A leucine on the last helix of the target, a thioredoxin domain-containing protein from Pseudomonadota, lies at the centre of the site considered here. A tryptophan follows it, charged side chains flank it, and a β-strand runs alongside. The binder is a nanobody of 123 residues. Nothing here is measured: both the structures and the effects on binding are computed predictions.

Target sequence: MLEPTDLEQFNQHLQSDGAVLVLFGGAHCGVCQVIKPKLESLISGQFPDITLLYVDCERQPGICGQSVVFSLPTVKLFLDGQLSLEKSRSFSLMELERELGRLIELWRP

Starting nanobody: QVQLQESGGGLVQAGGSLRLSCTTSGFSDSVKAVSWFRQAPGEEREFVGAISARKGRTDYADSVKGRFTISRDNAKNTFYLQMNSLKTEDTAVYYCAAMRFYLALRVENYDYWGQGTQVTVSS

Computed backbone of the complex, before any changes:
Amino acid sequence: MLEPTDLEQFNQHLQSDGAVLVLFGGAHCGVCQVIKPKLESLISGQFPDITLLYVDCERQPGICGQSVVFSLPTVKLFLDGQLSLEKSRSFSLMELERELGRLIELWRP
Amino acid sequence: QVQLQESGGGLVQAGGSLRLSCTTSGFSDSVKAVSWFRQAPGEEREFVGAISARKGRTDYADSVKGRFTISRDNAKNTFYLQMNSLKTEDTAVYYCAAMRFYLALRVENYDYWGQGTQVTVSS
């Protein structure tokens, strides 16, 4: 899981044509630490065409502020630079997997 | 003004086949996907399948995978839902709908809807 070093690098990932999934979390978010490895396994195993980013909102408050992230964890999917799916706080990874699968299959070249 | 109209519904025996049509007009480059939904009495509308408007890629609900196929005919501005191996559980009003952005495939994200066509599968 890639961690952008600053806002400029984060925006460069979002500006590329492609699928980018961002997990917004933090070191003091226990749920985020549980979800992070599970999400890595899901994306690497079933969605290799998705670029997975992790943003620690304590270390990168500017990224989370500009992304309008009000609660942790939050996941956001961007397709070709546009926000396509968002889930926050309490969400099912099984439901996320289903929604990702449908949307990615339709979007793929 | 974007318009969609379904046709081809009717009564069919279980195990049979039926093809629905969704005739479209007023589509622009902004339409990204066309989807089929269905609604049984007393139920909420449920996703059946989708096709990307320009690329022709498709995806389907698990309950219809392998039995239903979505296709398009650009010359006739028409999308099709081919339904094979029909079951009584497939009885519903079928709707086609259009989406302007790649968003989660939920009812609230579709901008335009047809009026629906009834499909009834008898045992």

Numbering runs sequentially along each chain and follows no antibody convention. The central leucine is target L106, against which the binder initially sets A50 and S52 from CDR2 and Y102 and L105 from CDR3. Binder K55 and R57 hydrogen-bond to the target's C-terminal backbone, while binder A104 pairs with the strand at target S84. Each design is compared with the parent sequence, meaning the best variant up to that point.

Once the replacements R57E and L105Y are in the binder, predicted affinity is lower. In the parent sequence, R57 forms a salt bridge with target E105, and L105 rests on target R102 and L106. Glutamate would face a like charge and tyrosine would need more room, but the variant cannot be placed reliably on the target, so both explanations are conjecture.

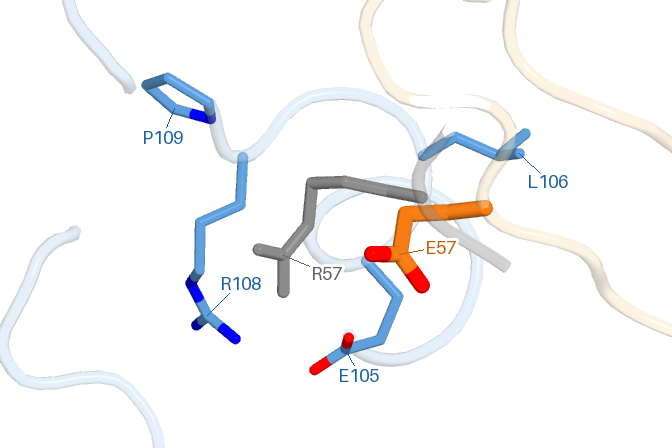
R57E beside target E105, L106, R108 and P109, with the old side chain gray, the new one orange and target residues blue. Throughout, dashed lines are the polar contacts of just the one model drawn; the discussion ignores those that don't recur across predictions.

According to the structural model, R57Y with L103Y decreases binding to the target. Tyrosine cannot reproduce the salt bridge of R57, and it is bulkier than binder L103, which lies against target S84. No dependable pose emerges to show which change matters.

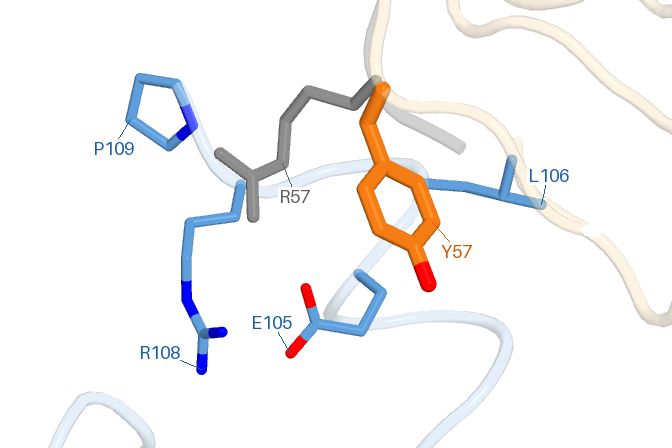
R57Y with target E105, L106, R108 and P109.

The Y102F and L103E replacements are expected to compromise affinity. The first removes a hydroxyl from the ring that touches target L106 and W107; the second puts a charge beside the strand. Either could be costly, but the modelled complex is too uncertain to say.

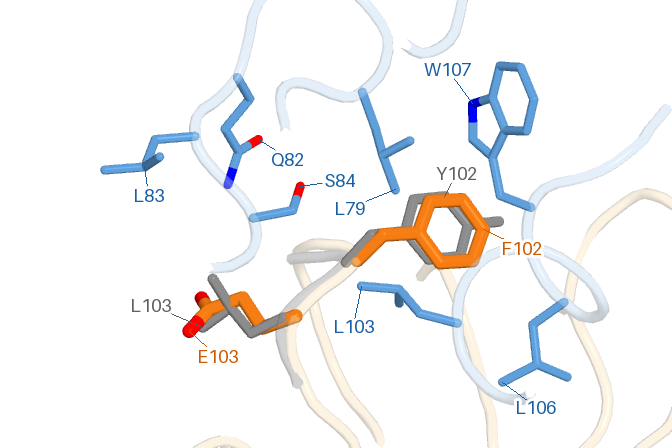
Y102F and L103E near target S84, L103, L106 and W107.

Relative to the parent sequence, D59W with L103V weakens the predicted association. Binder D59, in CDR2, lies against target R102, where a small acid plausibly suits better than a large indole, and valine shortens the side chain facing target S84. The new contacts cannot be assigned with confidence.

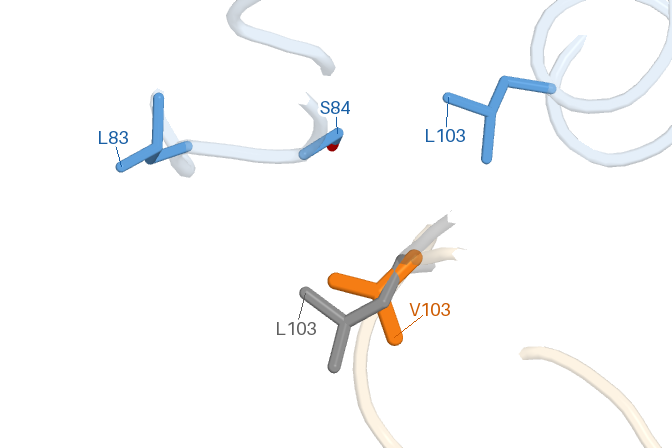
L103V beside target L83, S84 and L103.

Following L103Y and A104N, the modelled complex shows impaired binding. Both replacements fall where CDR3 meets the strand at target S84. Larger side chains might disturb the backbone pairing there, although this design also lacks a trustworthy pose.

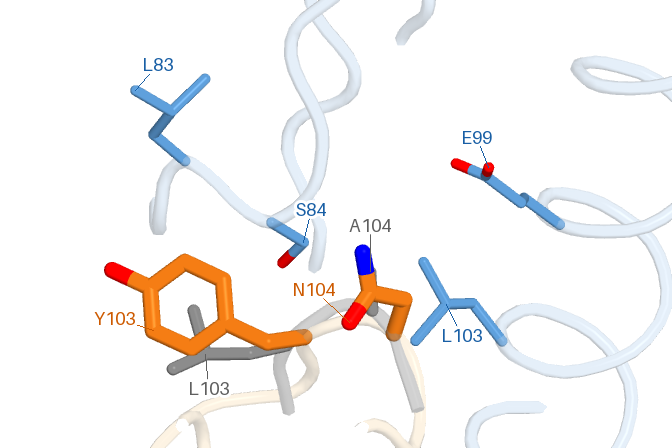
A104N and L103Y with target L83, S84, E99 and L103.

With T58P and Y102F in the sequence, affinity is expected to be lower. Binder T58 only grazes target E105, but proline restricts the backbone and could displace the neighbouring R57. Without a settled binding geometry, that possibility cannot be separated from loss of the Y102 hydroxyl. The starting nanobody remains the parent sequence.

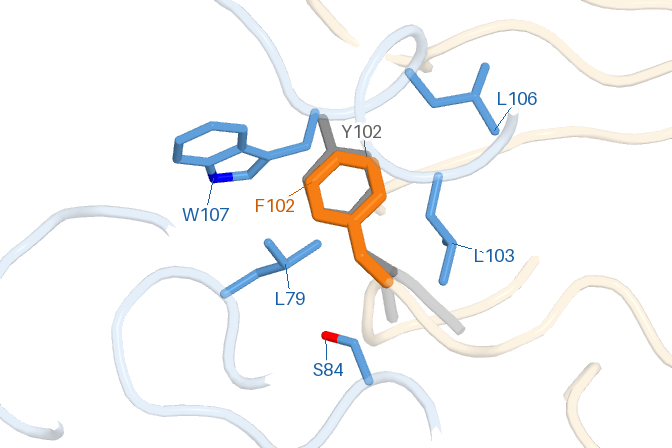
Y102F among target L79, S84, L103, L106 and W107.

In the structural model, I51T with F101E increases binding to the target. Binder position 51, in CDR2, makes only marginal contact with target L106 either way. In CDR3, F101 scarcely reaches target Q82, whereas glutamate hydrogen-bonds to it, and binder R57 also settles against target L106. A polar partner may suit the glutamine better than a phenyl ring, though neither replacement is tested alone. This design becomes the parent sequence.

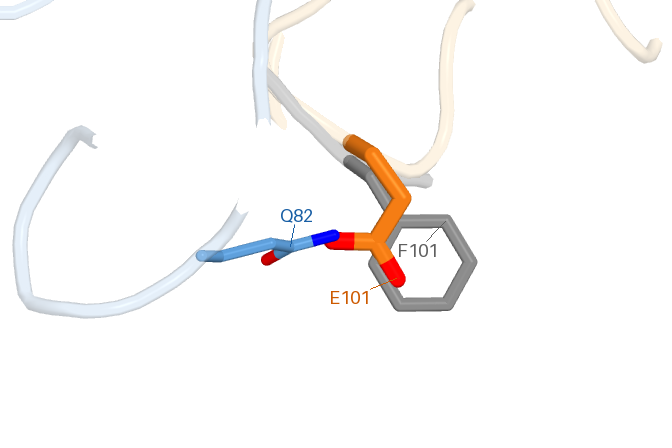
F101E beside target Q82.

The A33I and T51I replacements boost predicted affinity. In CDR1, alanine hardly reaches target L106, while the longer isoleucine packs against it. Position 51 regains its original residue and stays peripheral. Binder R57 and Y102 lose their packing on target L106, so the new hydrophobic contact may more than compensate, or the restored I51 may contribute. Both replacements are carried forward.

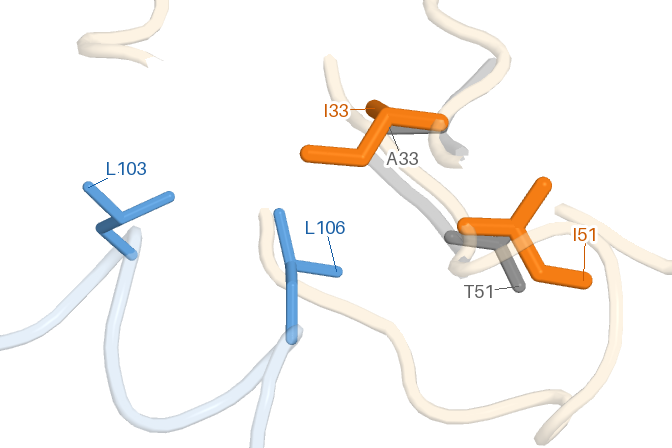
A33I and T51I with target L103 and L106.

Compared with this new parent sequence, R57K with Y102L weakens the computed association. Lysine keeps the salt bridge to target E105 but loses arginine's hydrogen bonds to the backbone of target E105 and P109, along with its packing. Leucine retains the backbone bond to target S84 and adds contact with target L79 and L106. The likelier cost is therefore the loss of arginine's broad guanidinium group, although the aromatic ring may matter too.

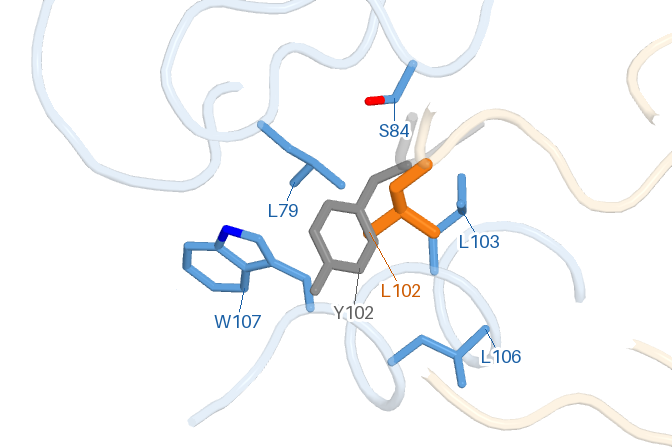
Y102L among target L79, S84, L103, L106 and W107.

After S28T and E101K, the complex shows poorer predicted binding. Binder position 28, in CDR1, has no persistent target contact, and position 101 now only brushes target Q82, whether glutamate or lysine. Further along CDR3, Y102 shifts from target L103 to L79, and A104 loses both its backbone bond to target S84 and its contact with L85. The charge reversal may thus act indirectly, by altering how the loop sits.

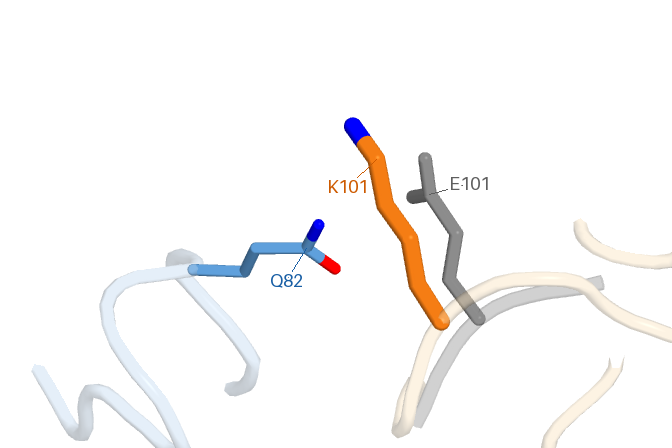
E101K beside target Q82.

Once V31L and R54K are in the sequence, predicted affinity is higher. Neither position, in CDR1 and CDR2 respectively, holds a steady contact with the target before or after. Elsewhere, binder R57 regains its packing on target L106, and binder R106 gains a hydrogen bond to the backbone of target E86. These conservative replacements may adjust the loops, but their own contacts do not explain the gain. Both enter the parent sequence.

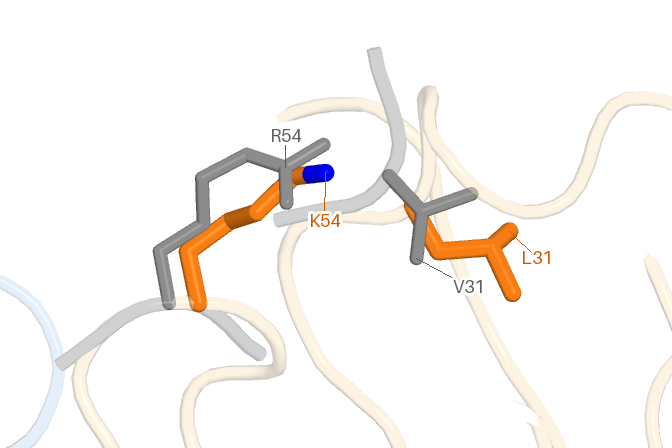
V31L and R54K, with no target residue close enough to be drawn.

According to the model, K55R with E101P decreases binding. Arginine preserves lysine's hydrogen bond to the backbone of target W107 and adds packing against target R108 and P109. Proline, like glutamate, makes little contact with target Q82. The contacts do not account for the decline; one possibility is that proline constrains CDR3 unfavourably.

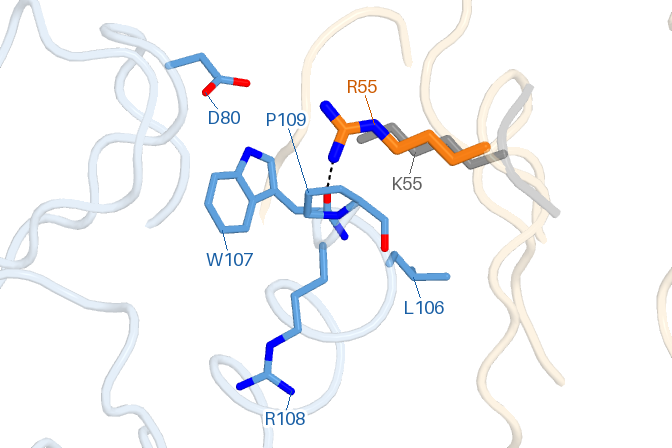
K55R near target D80, L106, W107, R108 and P109.

The S52G and A104R replacements severely compromise predicted affinity. Glycine gives up most of serine's contact with target L106. Arginine reaches target E99 to form a salt bridge, but it also approaches the positive target K87, and the backbone bond to target S84 disappears. Packing shifts elsewhere too, with binder F47 leaving target R102. The new salt bridge appears to be poor compensation for these combined losses.

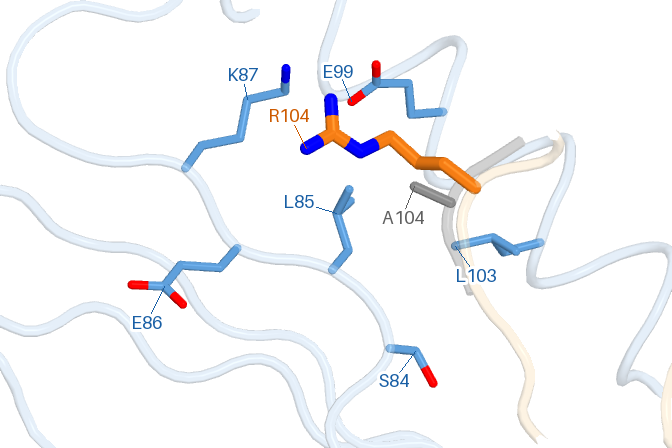
A104R with target S84, L85, K87 and E99.

Relative to the parent sequence, R57K with A104R greatly weakens the modelled association. Lysine again keeps only the salt bridge to target E105, and R104 again sits near target K87 without pairing to S84. Binder I33 also loses target L106, while binder Y102 and L105 lose target L103. Both designs containing A104R fare especially badly, which casts suspicion on it, although each also alters a CDR2 contact.

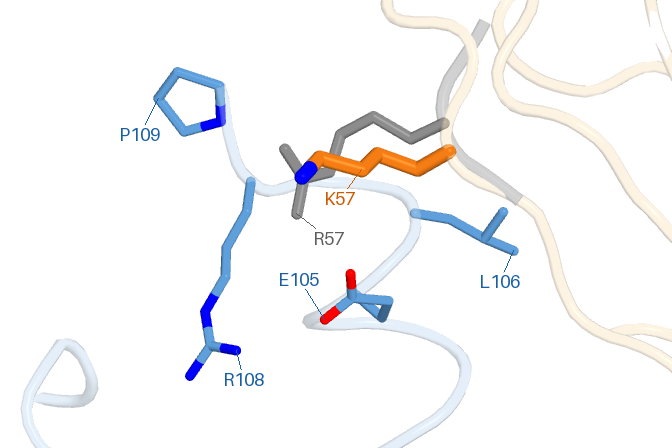
R57K beside target E105, L106, R108 and P109.

Following I33V and Y102F, the computed complex shows impaired binding. Valine, one carbon shorter than isoleucine, only skims target L106, much as alanine does. Phenylalanine keeps tyrosine's contacts and adds target L79, but binder L105 loses target L103. Reduced reach at position 33 is a reasonable explanation, yet every design containing Y102F falls below its parent, so the hydroxyl may also count.

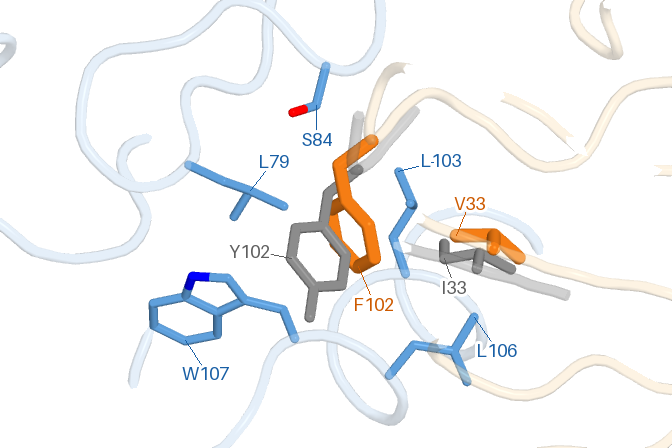
Y102F and I33V among target L79, S84, L103, L106 and W107.

With L103S and A104Q in place, expected affinity is lower. Glutamine preserves the backbone bond to target S84 and adds a hydrogen bond to target E99, but serine largely forfeits leucine's packing on S84. Although some contacts form elsewhere, binder I33 leaves target L106, and binder Y102 and L105 leave target L103. Lost hydrophobic packing seems to outweigh the polar gain, and the parent sequence stands.

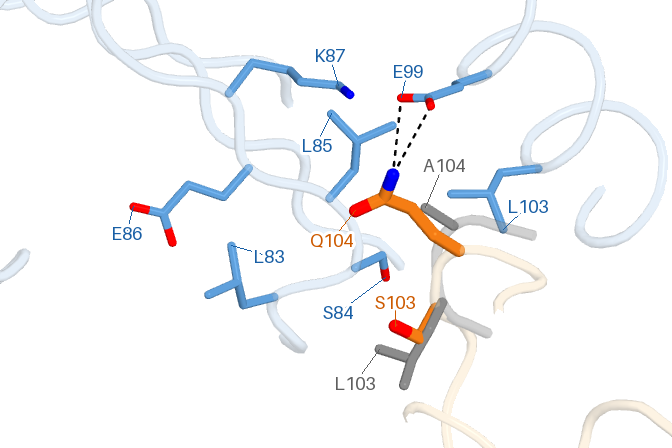
A104Q and L103S near target S84, L85, E99 and L103.

The best design overall carries V31L, A33I, R54K and F101E. It is predicted to bind far better than the starting nanobody, and its interface is modelled with confidence.

Final nanobody: QVQLQESGGGLVQAGGSLRLSCTTSGFSDSLKIVSWFRQAPGEEREFVGAISAKKGRTDYADSVKGRFTISRDNAKNTFYLQMNSLKTEDTAVYYCAAMREYLALRVENYDYWGQGTQVTVSS

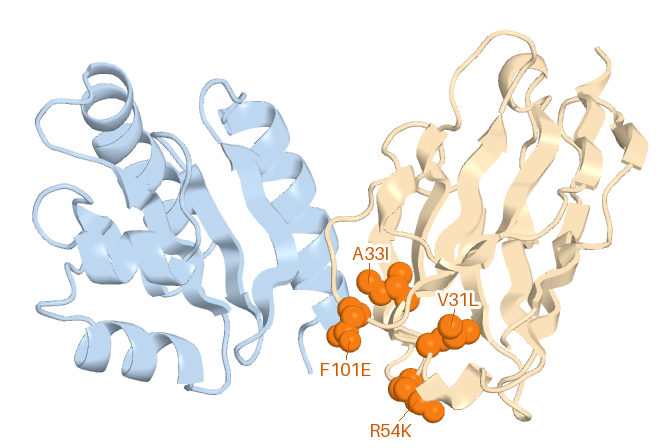
The whole final complex, with the target pale blue, the binder pale orange and side chains that differ from the start as orange spheres.

Against this target, the predictions favour a binder that encloses the hydrophobic face of the last helix. Isoleucine at binder position 33 reaches target L106 better than alanine or valine, with the small A50 and S52 alongside. Binder Y102 and L105 extend the cover over target L103 and, through the tyrosine, W107, while binder F47 and D59 lie against target R102.

Around that patch, the models favour hydrogen bonds to the target's backbone. Binder K55 and R57 hold the C-terminus, with R57 also pairing with target E105. Along the strand, the preferred arrangement is leucine at binder position 103, alanine at 104 bonded to target S84, and arginine at 106 reaching target E86 and E99. Binder L31, K54 and E101 belong to the best design but make little or no direct contact in it.

The changes to avoid, with the caution that all are assessed in pairs, are replacing binder R57, Y102 or L103, enlarging A104 (particularly to arginine), and placing lysine or proline at position 101. An added salt bridge or hydrogen bond brings no predicted benefit in the designs that give up strand pairing or helix packing along with A104.